Biochemist: Which surface of the target, an anti-sigma factor antagonist from Gammaproteobacteria, does this nanobody cover?

The target sequence is: MGIETQRENDGQTLVMSIQGFFDFSLHKDFRQAYKGVEGVRRYVIDLSQTEYMDSSALGMLLLLRESASDQGAEVALRNCSREVRKILEIANFQRLFTIEE

The starting nanobody is: QVQLVESGGGLVQPGGSLRLSCAASGFSFAANPNALLGWFRQAPGQGLEAVAAILASGIIIYYADSVKGRFTISRDNSKNTLYLQMNSLRAEDTAVYYCAAFDFTIGSGSTIDAYWGQGTLVTVSS

Backbone model:
Amino acid sequence: MGIETQRENDGQTLVMSIQGFFDFSLHKDFRQAYKGVEGVRRYVIDLSQTEYMDSSALGMLLLLRESASDQGAEVALRNCSREVRKILEIANFQRLFTIEE
Amino acid sequence: QVQLVESGGGLVQPGGSLRLSCAASGFSFAANPNALLGWFRQAPGQGLEAVAAILASGIIIYYADSVKGRFTISRDNSKNTLYLQMNSLRAEDTAVYYCAAFDFTIGSGSTIDAYWGQGTLVTVSS
């Protein structure tokens, strides 16, 4: 369980894959995955292996969005489950993130 | 029963300031530190937009790009109240502002709680 990172698109995309629990226990590892990173124009959060998520995870996604905005980068969510999509719609957060298929 | 009650809206000139308050009852910020608290707005003819958000613990803060540097979200858990300090207001900030609280878990024993206030109108006009 944890977070794995991978670069795509000649290093301009940072893919952050969340494995298992996406809650506040991950906040340090999540922040370290993107803190101080250079050359990134697009952050992708891959939820394909995410089994658990709570409202604190939305806060962590908003923090990434803020950091990405400071760098001129965008944030996308990949492989959102039906439940995650429903929560994003209830919170109206789908307007903040590109939701990939 | 959970209630979120906004106050502090009104008419203000461009460049002015307003402070919005959202008093919560039936839901304790201190008891739910991972709850996401937020301000949202809806301008005439527009959909709902996230403006700012903070965890009840105070650790994580979000701002929409359009308000960054001008608005400050905060909460006072001793008063169970969420705030939005709005400075350097512009005509495009005109909207009904809503507070919301989200406390959900997805996975084992999924729960979804979302609470919304009634809204307070902010009009920024000369």
């Amino acid at each position: 369980m944890g977070i794995e990172t991978q670069r795509e698109n000649d290093g301009q995309t940072l893919v952050m894959s969340i494995q298992g629990f996406f809650d506040f226990s991950l906040h340090k590892d999540f922040r370290q995955a993107y803190k101080g990173v250079e050359g990134v124009r697009r952050y992708v959060i891959d939820l394909s292996q995410t089994e658990y998520m709570d409202s604190s995870a939305l806060g962590m996604l908003l923090l990434l969005r803020e950091s990405a905005s400071d760098q001129g980068a965008e944030v996308a969510l990949r492989n959102c489950s039906r439940e995650v999509r429903k929560i994003l719609e209830i919170a109206n957060f789908q307007r903040l993130f590109t939701i990939e298929e | 029963q959970v209630q979120l009650v906004e106050s502090g809206g009104g008419l203000v000139q461009p460049g002015g300031s307003l402070r919005l308050s959202c008093a919560a009852s039936g839901f304790s910020f201190a008891a739910n530190p991972n709850a996401l608290l937020g301000w949202f707005r809806q301008a005439p003819g527009q959909g709902l937009e996230a403006v700012a958000a903070i965890l009840a613990s105070g650790i994580i803060i979000y701002y929409a790009d359009s308000v960054k540097g001008r608005f400050t979200i905060s909460r006072d858990n001793s008063k169970n109240t969420l705030y939005l300090q709005m400075n350097s207001l512009r005509a495009e900030d005109t909207a009904v502002y809503y507070c919301a609280a989200f406390d959900f878990t997805i996975g084992s024993g999924s729960t979804i709680d979302a609470y919304w206030g009634q809204g307070t109108l902010v009009t920024v006009s000369s």

Structural biologist: A mostly helical face, with hydrophobic residues such as Phe24, Leu58, Ile87 and Phe93, acidic ones such as Glu66 and Glu83, and a loop from Glu51 to Asp54. All three CDRs and some framework residues touch it. Numbering is sequential along each chain, with no antibody scheme. The structures are computed rather than measured, so every binding effect is a prediction.

Biochemist: The first step is Y62R/S108R. The binder's Tyr62, in CDR2, rests against target Leu62 and Leu96, while its Ser108, in CDR3, grazes target Tyr52. Is the pair harmful or helpful to the complex?

Structural biologist: Harmful, the prediction says, so the starting design remains our baseline, the best so far. The variant cannot be placed reliably on the target, so there are no contacts to explain the loss or single out either arginine.

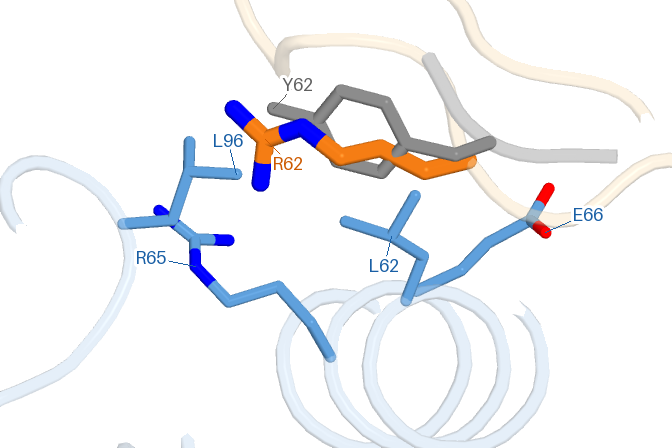
Y62R laid onto the earlier pose, with the old side chain gray, the new one orange, and target Leu62, Arg65, Glu66 and Leu96 blue. Here and below, any dashes link polar atoms that lie close in one sampled model; some don't hold up in repeat predictions, and the text doesn't count them.

Biochemist: Ile61 in CDR2 only brushes target Leu63 and Glu66. Does the I61M variant bind more tightly than the baseline?

Structural biologist: Yes, it is predicted to, and it becomes the baseline. Met61 lies against target Phe24, Gly59 and Met60, probably because a longer, unbranched side chain can reach this hydrophobic patch. Other contacts shift too. The binder's Leu36 trades target Phe93 for Ser55 and Gly59, its Leu48 loses a backbone hydrogen bond to target Asn92, and its Asp65 nears the like charge of target Glu66.

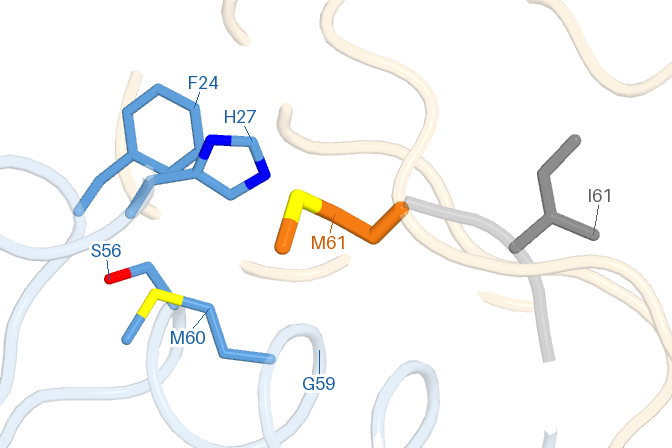
I61M beside target Phe24, His27, Ser56, Gly59 and Met60.

Biochemist: Gly107 in CDR3 hardly meets target Glu51. Is the G107K variant a stronger binder?

Structural biologist: No, it is computed to be weaker. Lys107 leans on target Tyr52 without forming a salt bridge to Glu51, and the binder's Ile106 gains contact with target Met53. Added contacts don't explain a loss; perhaps the loop needs glycine's backbone freedom.

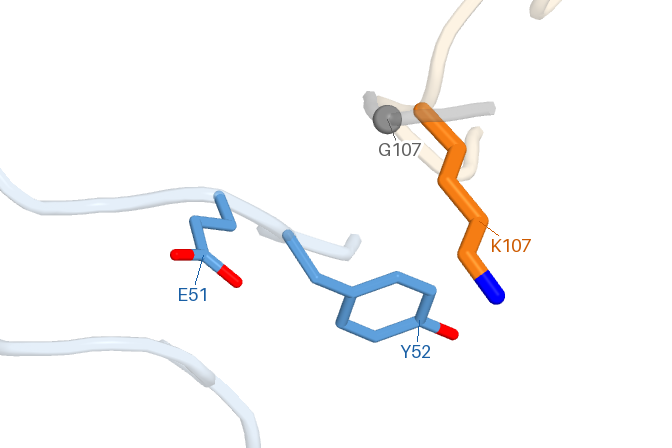
G107K beside target Glu51 and Tyr52.

Biochemist: A35L/D103S changes Ala35 in CDR1 and Asp103 in CDR3, both just skimming target Ser55. Does that help or harm?

Structural biologist: It does great harm in the prediction. Both new residues still only skim Ser55, so the contacts offer no explanation. Either edit might disturb the shape of the binder's own loops.

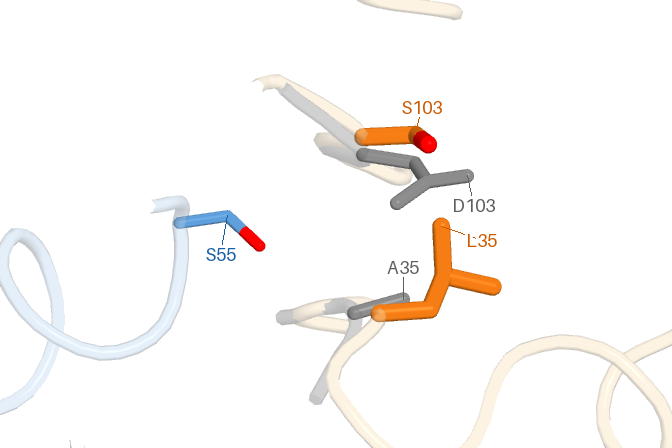
A35L/D103S with target Ser55.

Biochemist: Phe104 in CDR3 nestles against target Asp54, Ser55, Leu58 and Ile87, and its backbone hydrogen-bonds to that of Ser55. Does F104N tighten binding?

Structural biologist: No, predicted binding is far looser, and no dependable pose emerges. I infer that a small polar amide cannot replace an aromatic ring against the target's nonpolar Leu58 and Ile87.

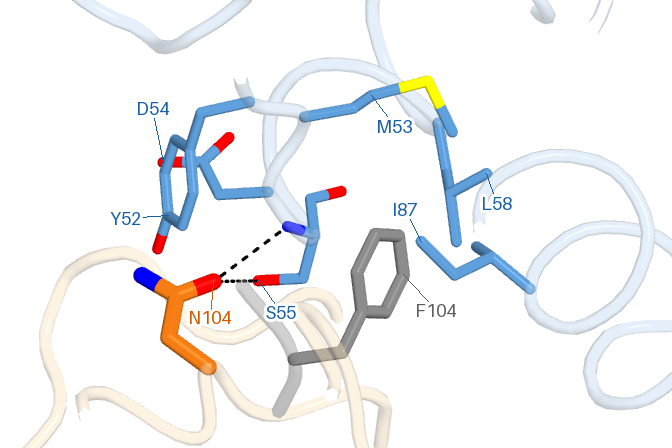
F104N among target Tyr52, Met53, Asp54, Ser55, Leu58 and Ile87.

Biochemist: The binder's Leu36, in CDR1, now touches target Ser55, Leu58 and Gly59. Its Tyr62 lies on target Leu62 and Glu66, hydrogen-bonding to the latter. Is L36N/Y62V stronger than the baseline?

Structural biologist: No, it is expected to be much weaker, and its placement is uncertain. Asparagine puts a polar group by a nonpolar surface, and valine lacks tyrosine's reach and hydroxyl. Either or both could be responsible.

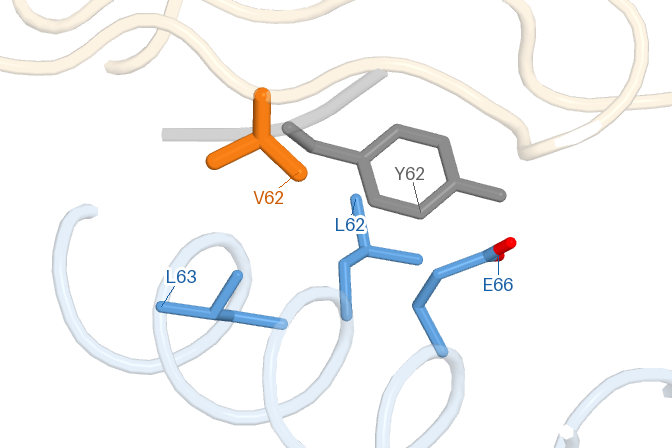
Y62V laid onto the earlier pose, with target Leu62, Leu63 and Glu66.

Biochemist: Back to the binder's Gly107, at the fringe of target Glu51. Is G107E harmful or helpful?

Structural biologist: Harmful, as modelled. Like lysine, glutamate settles against target Tyr52, and the binder's Ile106 picks up target Met53. Since opposite charges both lose, the likelier cause is giving up glycine, which can adopt backbone angles that strain other residues.

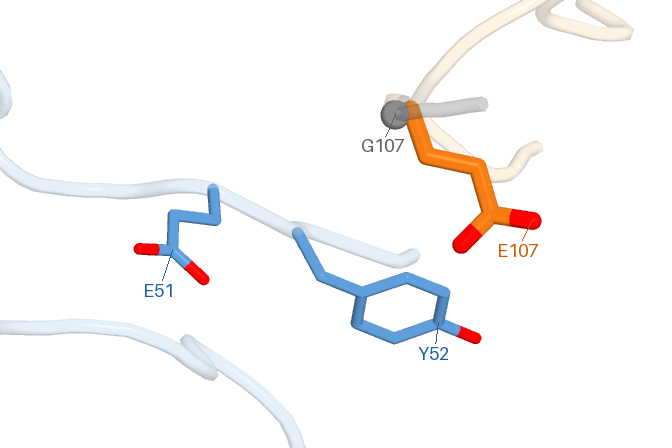
G107E beside target Glu51 and Tyr52.

Biochemist: Y62K replaces the binder's tyrosine that touches target Leu62 and hydrogen-bonds to Glu66. Does this variant bind more tightly?

Structural biologist: No, less tightly by prediction. Lys62 keeps contact with target Leu62, hydrogen-bonds to its backbone and forms a salt bridge with target Glu66. Pairing charges means stripping water from them, so the bridge may not repay the loss of a broad, rigid ring.

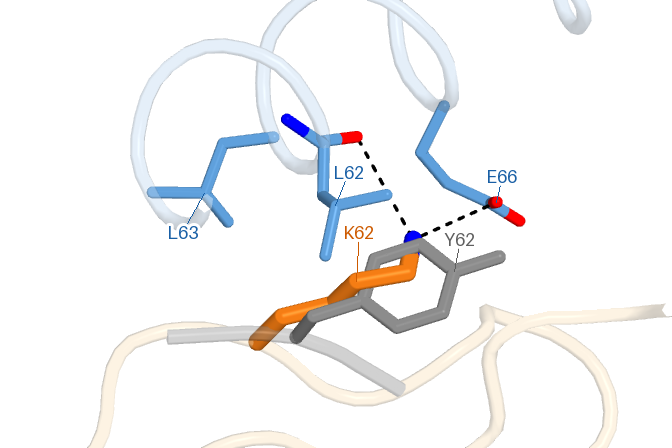
Y62K with target Leu62, Leu63 and Glu66.

Biochemist: Asn34 in CDR1 makes a backbone hydrogen bond to target Ser55, and the binder's Phe104 covers target Asp54, Ser55, Leu58 and Ile87. Is N34G/F104E a stronger binder?

Structural biologist: No, far weaker in the prediction, with no trustworthy pose. Glutamate would bring a negative charge to a nonpolar patch beside the target's acidic Asp54. That suspicion fits F104N, though this step doesn't separate the two edits.

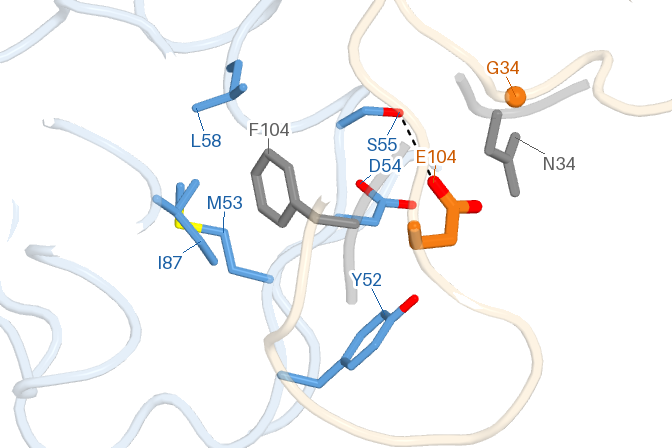
N34G/F104E with target Tyr52, Met53, Asp54, Ser55, Leu58 and Ile87.

Biochemist: N34H/L55Y changes that same Asn34 along with Leu55 in CDR2, which sits against target Phe24 and Ser56. Helpful or harmful?

Structural biologist: It is predicted to be harmful. His34 keeps the backbone bond and Tyr55 keeps leucine's partners, while the binder's Leu36 loses touch with target Ser55. The bulkier rings may nudge the fit, but the contacts say little.

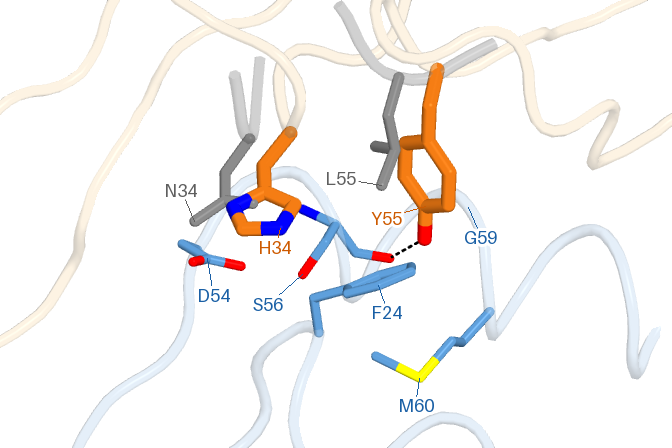
N34H/L55Y with target Phe24, Asp54, Ser56, Gly59 and Met60.

Biochemist: The binder's Ala35 has only glancing contact with target Ser55. Does A35K bind more tightly than the baseline?

Structural biologist: No, computed binding is less tight. Lys35 makes the same glancing contact, so the interface gives no reason. With the earlier leucine variant, it hints that this position suits a small residue.

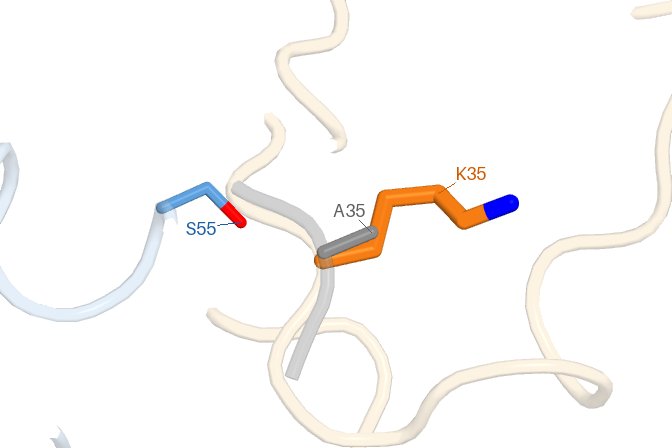
A35K near target Ser55.

Biochemist: N34G/I59G strips two binder side chains: Asn34, whose backbone bonds to target Ser55, and Ile59 in CDR2, which touches target Phe24. Is the variant stronger?

Structural biologist: No, it is predicted to be about equivalent, so the baseline still carries only I61M. Gly34 merely grazes target Ser55 and Ser56, Gly59 has no steady partner, and the binder's Leu36 loses target Gly59. Apparently neither side chain is essential, unless the edits offset each other.

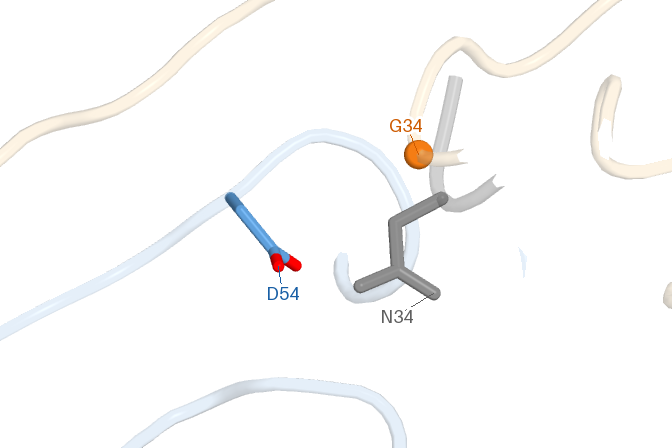
N34G near target Asp54.

Biochemist: N34R/D103R puts arginines at the binder's Asn34 and Asp103, one bonded to target Ser55 and the other just brushing it. Does that harm or help the complex?

Structural biologist: It harms the modelled complex. Arg34 keeps the backbone bond and adds a hydrogen bond to target Tyr52, while Arg103 stays marginal. The contacts don't account for the loss. Both variants that replace Asp103 fare worse, so it may support CDR3, but neither changes it alone.

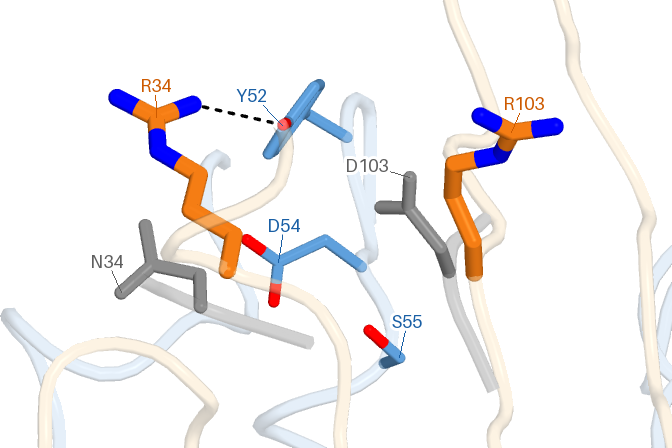
N34R/D103R with target Tyr52, Asp54 and Ser55.

Biochemist: The binder's Ile59 touches target Phe24, and its Ser110, in CDR3, hydrogen-bonds to target Glu83. Does I59F/S110T bind more tightly?

Structural biologist: Yes, more tightly by prediction, and both edits join I61M in the baseline. Phe59 reaches target His27 as well as Phe24. Thr110 rests against Glu83 in place of the hydrogen bond, and the binder's Ile112 gains target Lys86. An aromatic ring meeting other rings is a plausible gain, but the credit can't be divided.

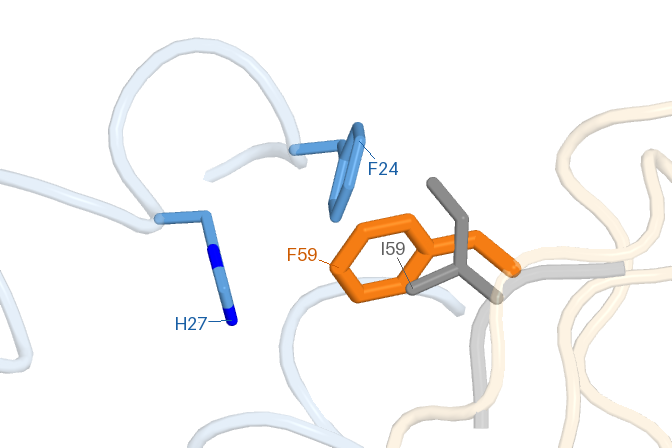
I59F with target Phe24 and His27.

Biochemist: In CDR3, Phe102 touches target Ala91 and makes a backbone bond to Ser55. The binder's Ile106 lies on target Glu83, Val84 and Ile87, pairing backbones with Met53. Is F102W/I106F stronger than the new baseline?

Structural biologist: No, it is expected to be weaker. Both backbone bonds survive. Trp102 adds target Leu58 and Phe93 and a hydrogen bond to Ala91's backbone, while Phe106 spreads onto target Glu51, Tyr52 and Met53 but leaves Ile87. The binder's framework Phe40 also loses Phe93. The larger rings may displace contacts that fit better.

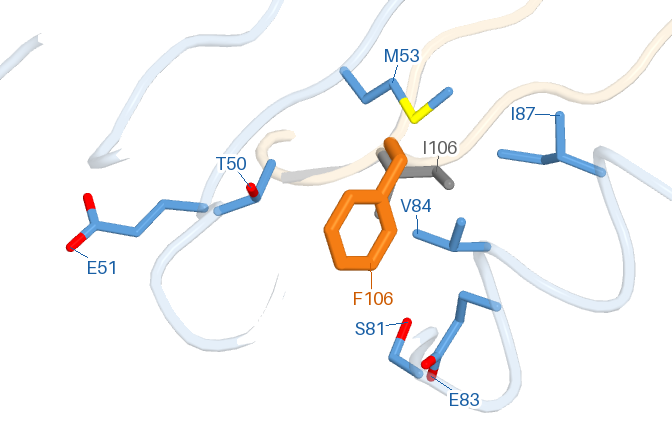
I106F with target Glu51, Met53, Glu83, Val84 and Ile87.

Biochemist: L55S alters only the binder's Leu55, against target Phe24 and Ser56. Harmful or helpful?

Structural biologist: Very harmful, according to the prediction. The new serine has no lasting contact with the target. It is probably too short and polar to cover Phe24, and as a lone edit it points squarely to this leucine's importance.

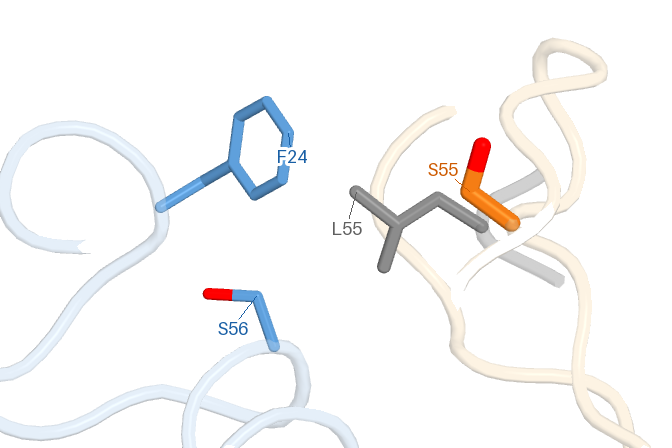
L55S with target Phe24 and Ser56.

Biochemist: The binder's Phe104 now spans target Met53, Asp54, Ser55, Leu58 and Ile87, and its Ile106 covers target Glu83, Val84 and Ile87. Does F104G/I106Y bind more tightly?

Structural biologist: No, far less tightly as computed. Gly104 keeps only the backbone bond to target Ser55. Tyr106 retains isoleucine's partners and adds a hydrogen bond to target Ser81, and the binder's Ile112 moves from target Lys86 toward Met53 and Asp54. The missing ring at 104 is my main suspect, though tyrosine may contribute.

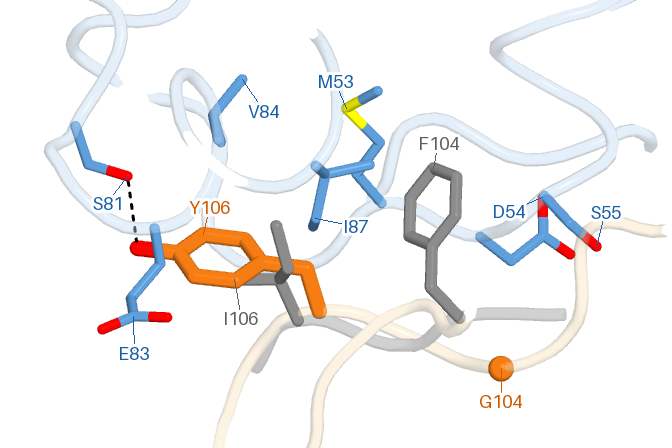
F104G/I106Y with target Met53, Asp54, Ser55, Ser81, Glu83, Val84 and Ile87.

Biochemist: I106E/G107N changes that same Ile106 and the neighbouring Gly107, which skirts target Glu51 and Tyr52. Is this a stronger binder?

Structural biologist: No, it is predicted to be much weaker. Neither new residue holds a steady contact, and the binder's Phe40 and Ile112 lose target Phe93 and Lys86, respectively. Glutamate probably suits neither the target's nonpolar Val84 and Ile87 nor its acidic Glu83, and losing glycine may add to the cost.

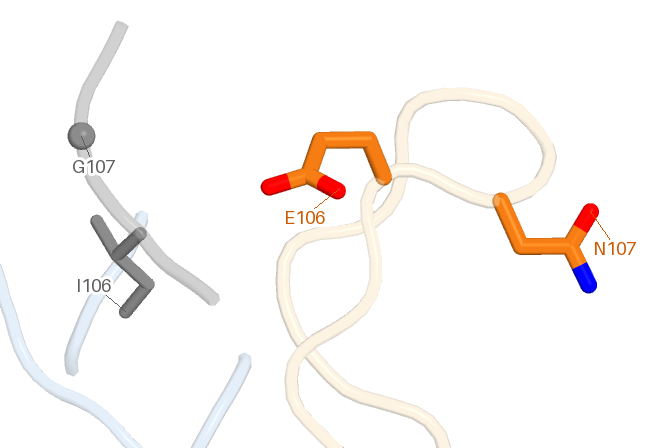
I106E/G107N, with the previous binder laid onto the new pose and no target residue drawn.

Biochemist: M61I/F104N edits the binder's Met61, on target Phe24, Gly59 and Met60, and its Phe104, on the patch around target Leu58. Is that helpful or harmful?

Structural biologist: Severely harmful in the prediction, so the baseline stands. Ile61 returns to brushing target Leu63 and Glu66. Asn104 hydrogen-bonds to target Tyr52 and Ser55 but leaves Leu58 and Ile87, and the binder's Ile106 loses its backbone pairing with target Met53. Earlier single edits favor both methionine and phenylalanine, so both changes probably cost something.

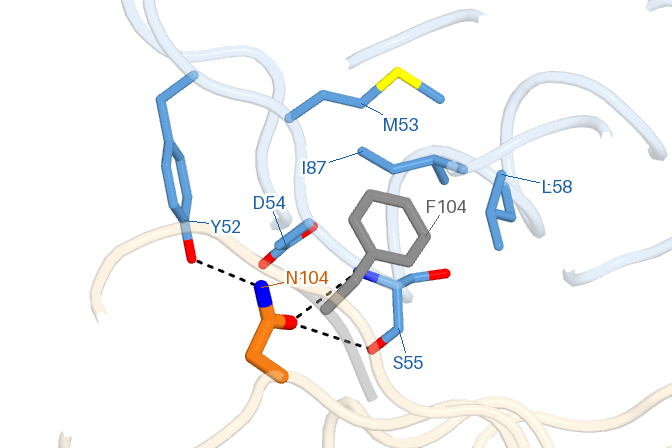
F104N with target Tyr52, Met53, Asp54, Ser55, Leu58 and Ile87.

Biochemist: Which design is best overall?

Structural biologist: The one carrying I59F/I61M/S110T. It is predicted to bind far better than the start, with moderate confidence in its modelled interface.

Its sequence is: QVQLVESGGGLVQPGGSLRLSCAASGFSFAANPNALLGWFRQAPGQGLEAVAAILASGFIMYYADSVKGRFTISRDNSKNTLYLQMNSLRAEDTAVYYCAAFDFTIGSGTTIDAYWGQGTLVTVSS

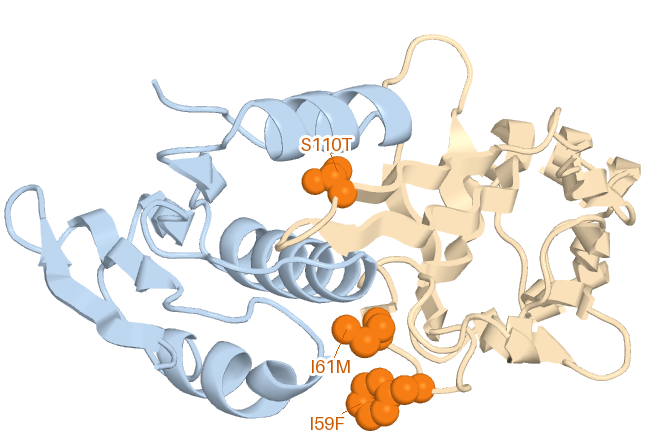
The whole final complex, with the target pale blue, the binder pale orange, and the side chains from I59F/I61M/S110T as orange spheres.

Biochemist: So what does this target want from a binder?

Structural biologist: The predictions favor well-fitted hydrophobic side chains in two areas. Around target Phe24, they favor leucine at binder position 55 and a flexible methionine at 61. Phenylalanine at 59 extends that cover to target His27, though its benefit appears only together with threonine at 110.

Between the target's Met53 loop and its Leu58 and Ile87 helices, they favor an aromatic Phe104 and an aliphatic Ile106 in CDR3, with backbones hydrogen-bonded to target Ser55 and Met53. In support, the binder does best keeping Tyr62, a small Ala35 and Gly107. Its Leu36, Phe102 and Asp103 look worth keeping too, on the weaker evidence of paired edits.

The predictions disfavor small or polar replacements at binder positions 55 and 104, and charges at 35, 62, 107 and probably 106. Larger rings are no sure gain, and an added hydrogen bond or salt bridge does not appear to make up for lost hydrophobic fit.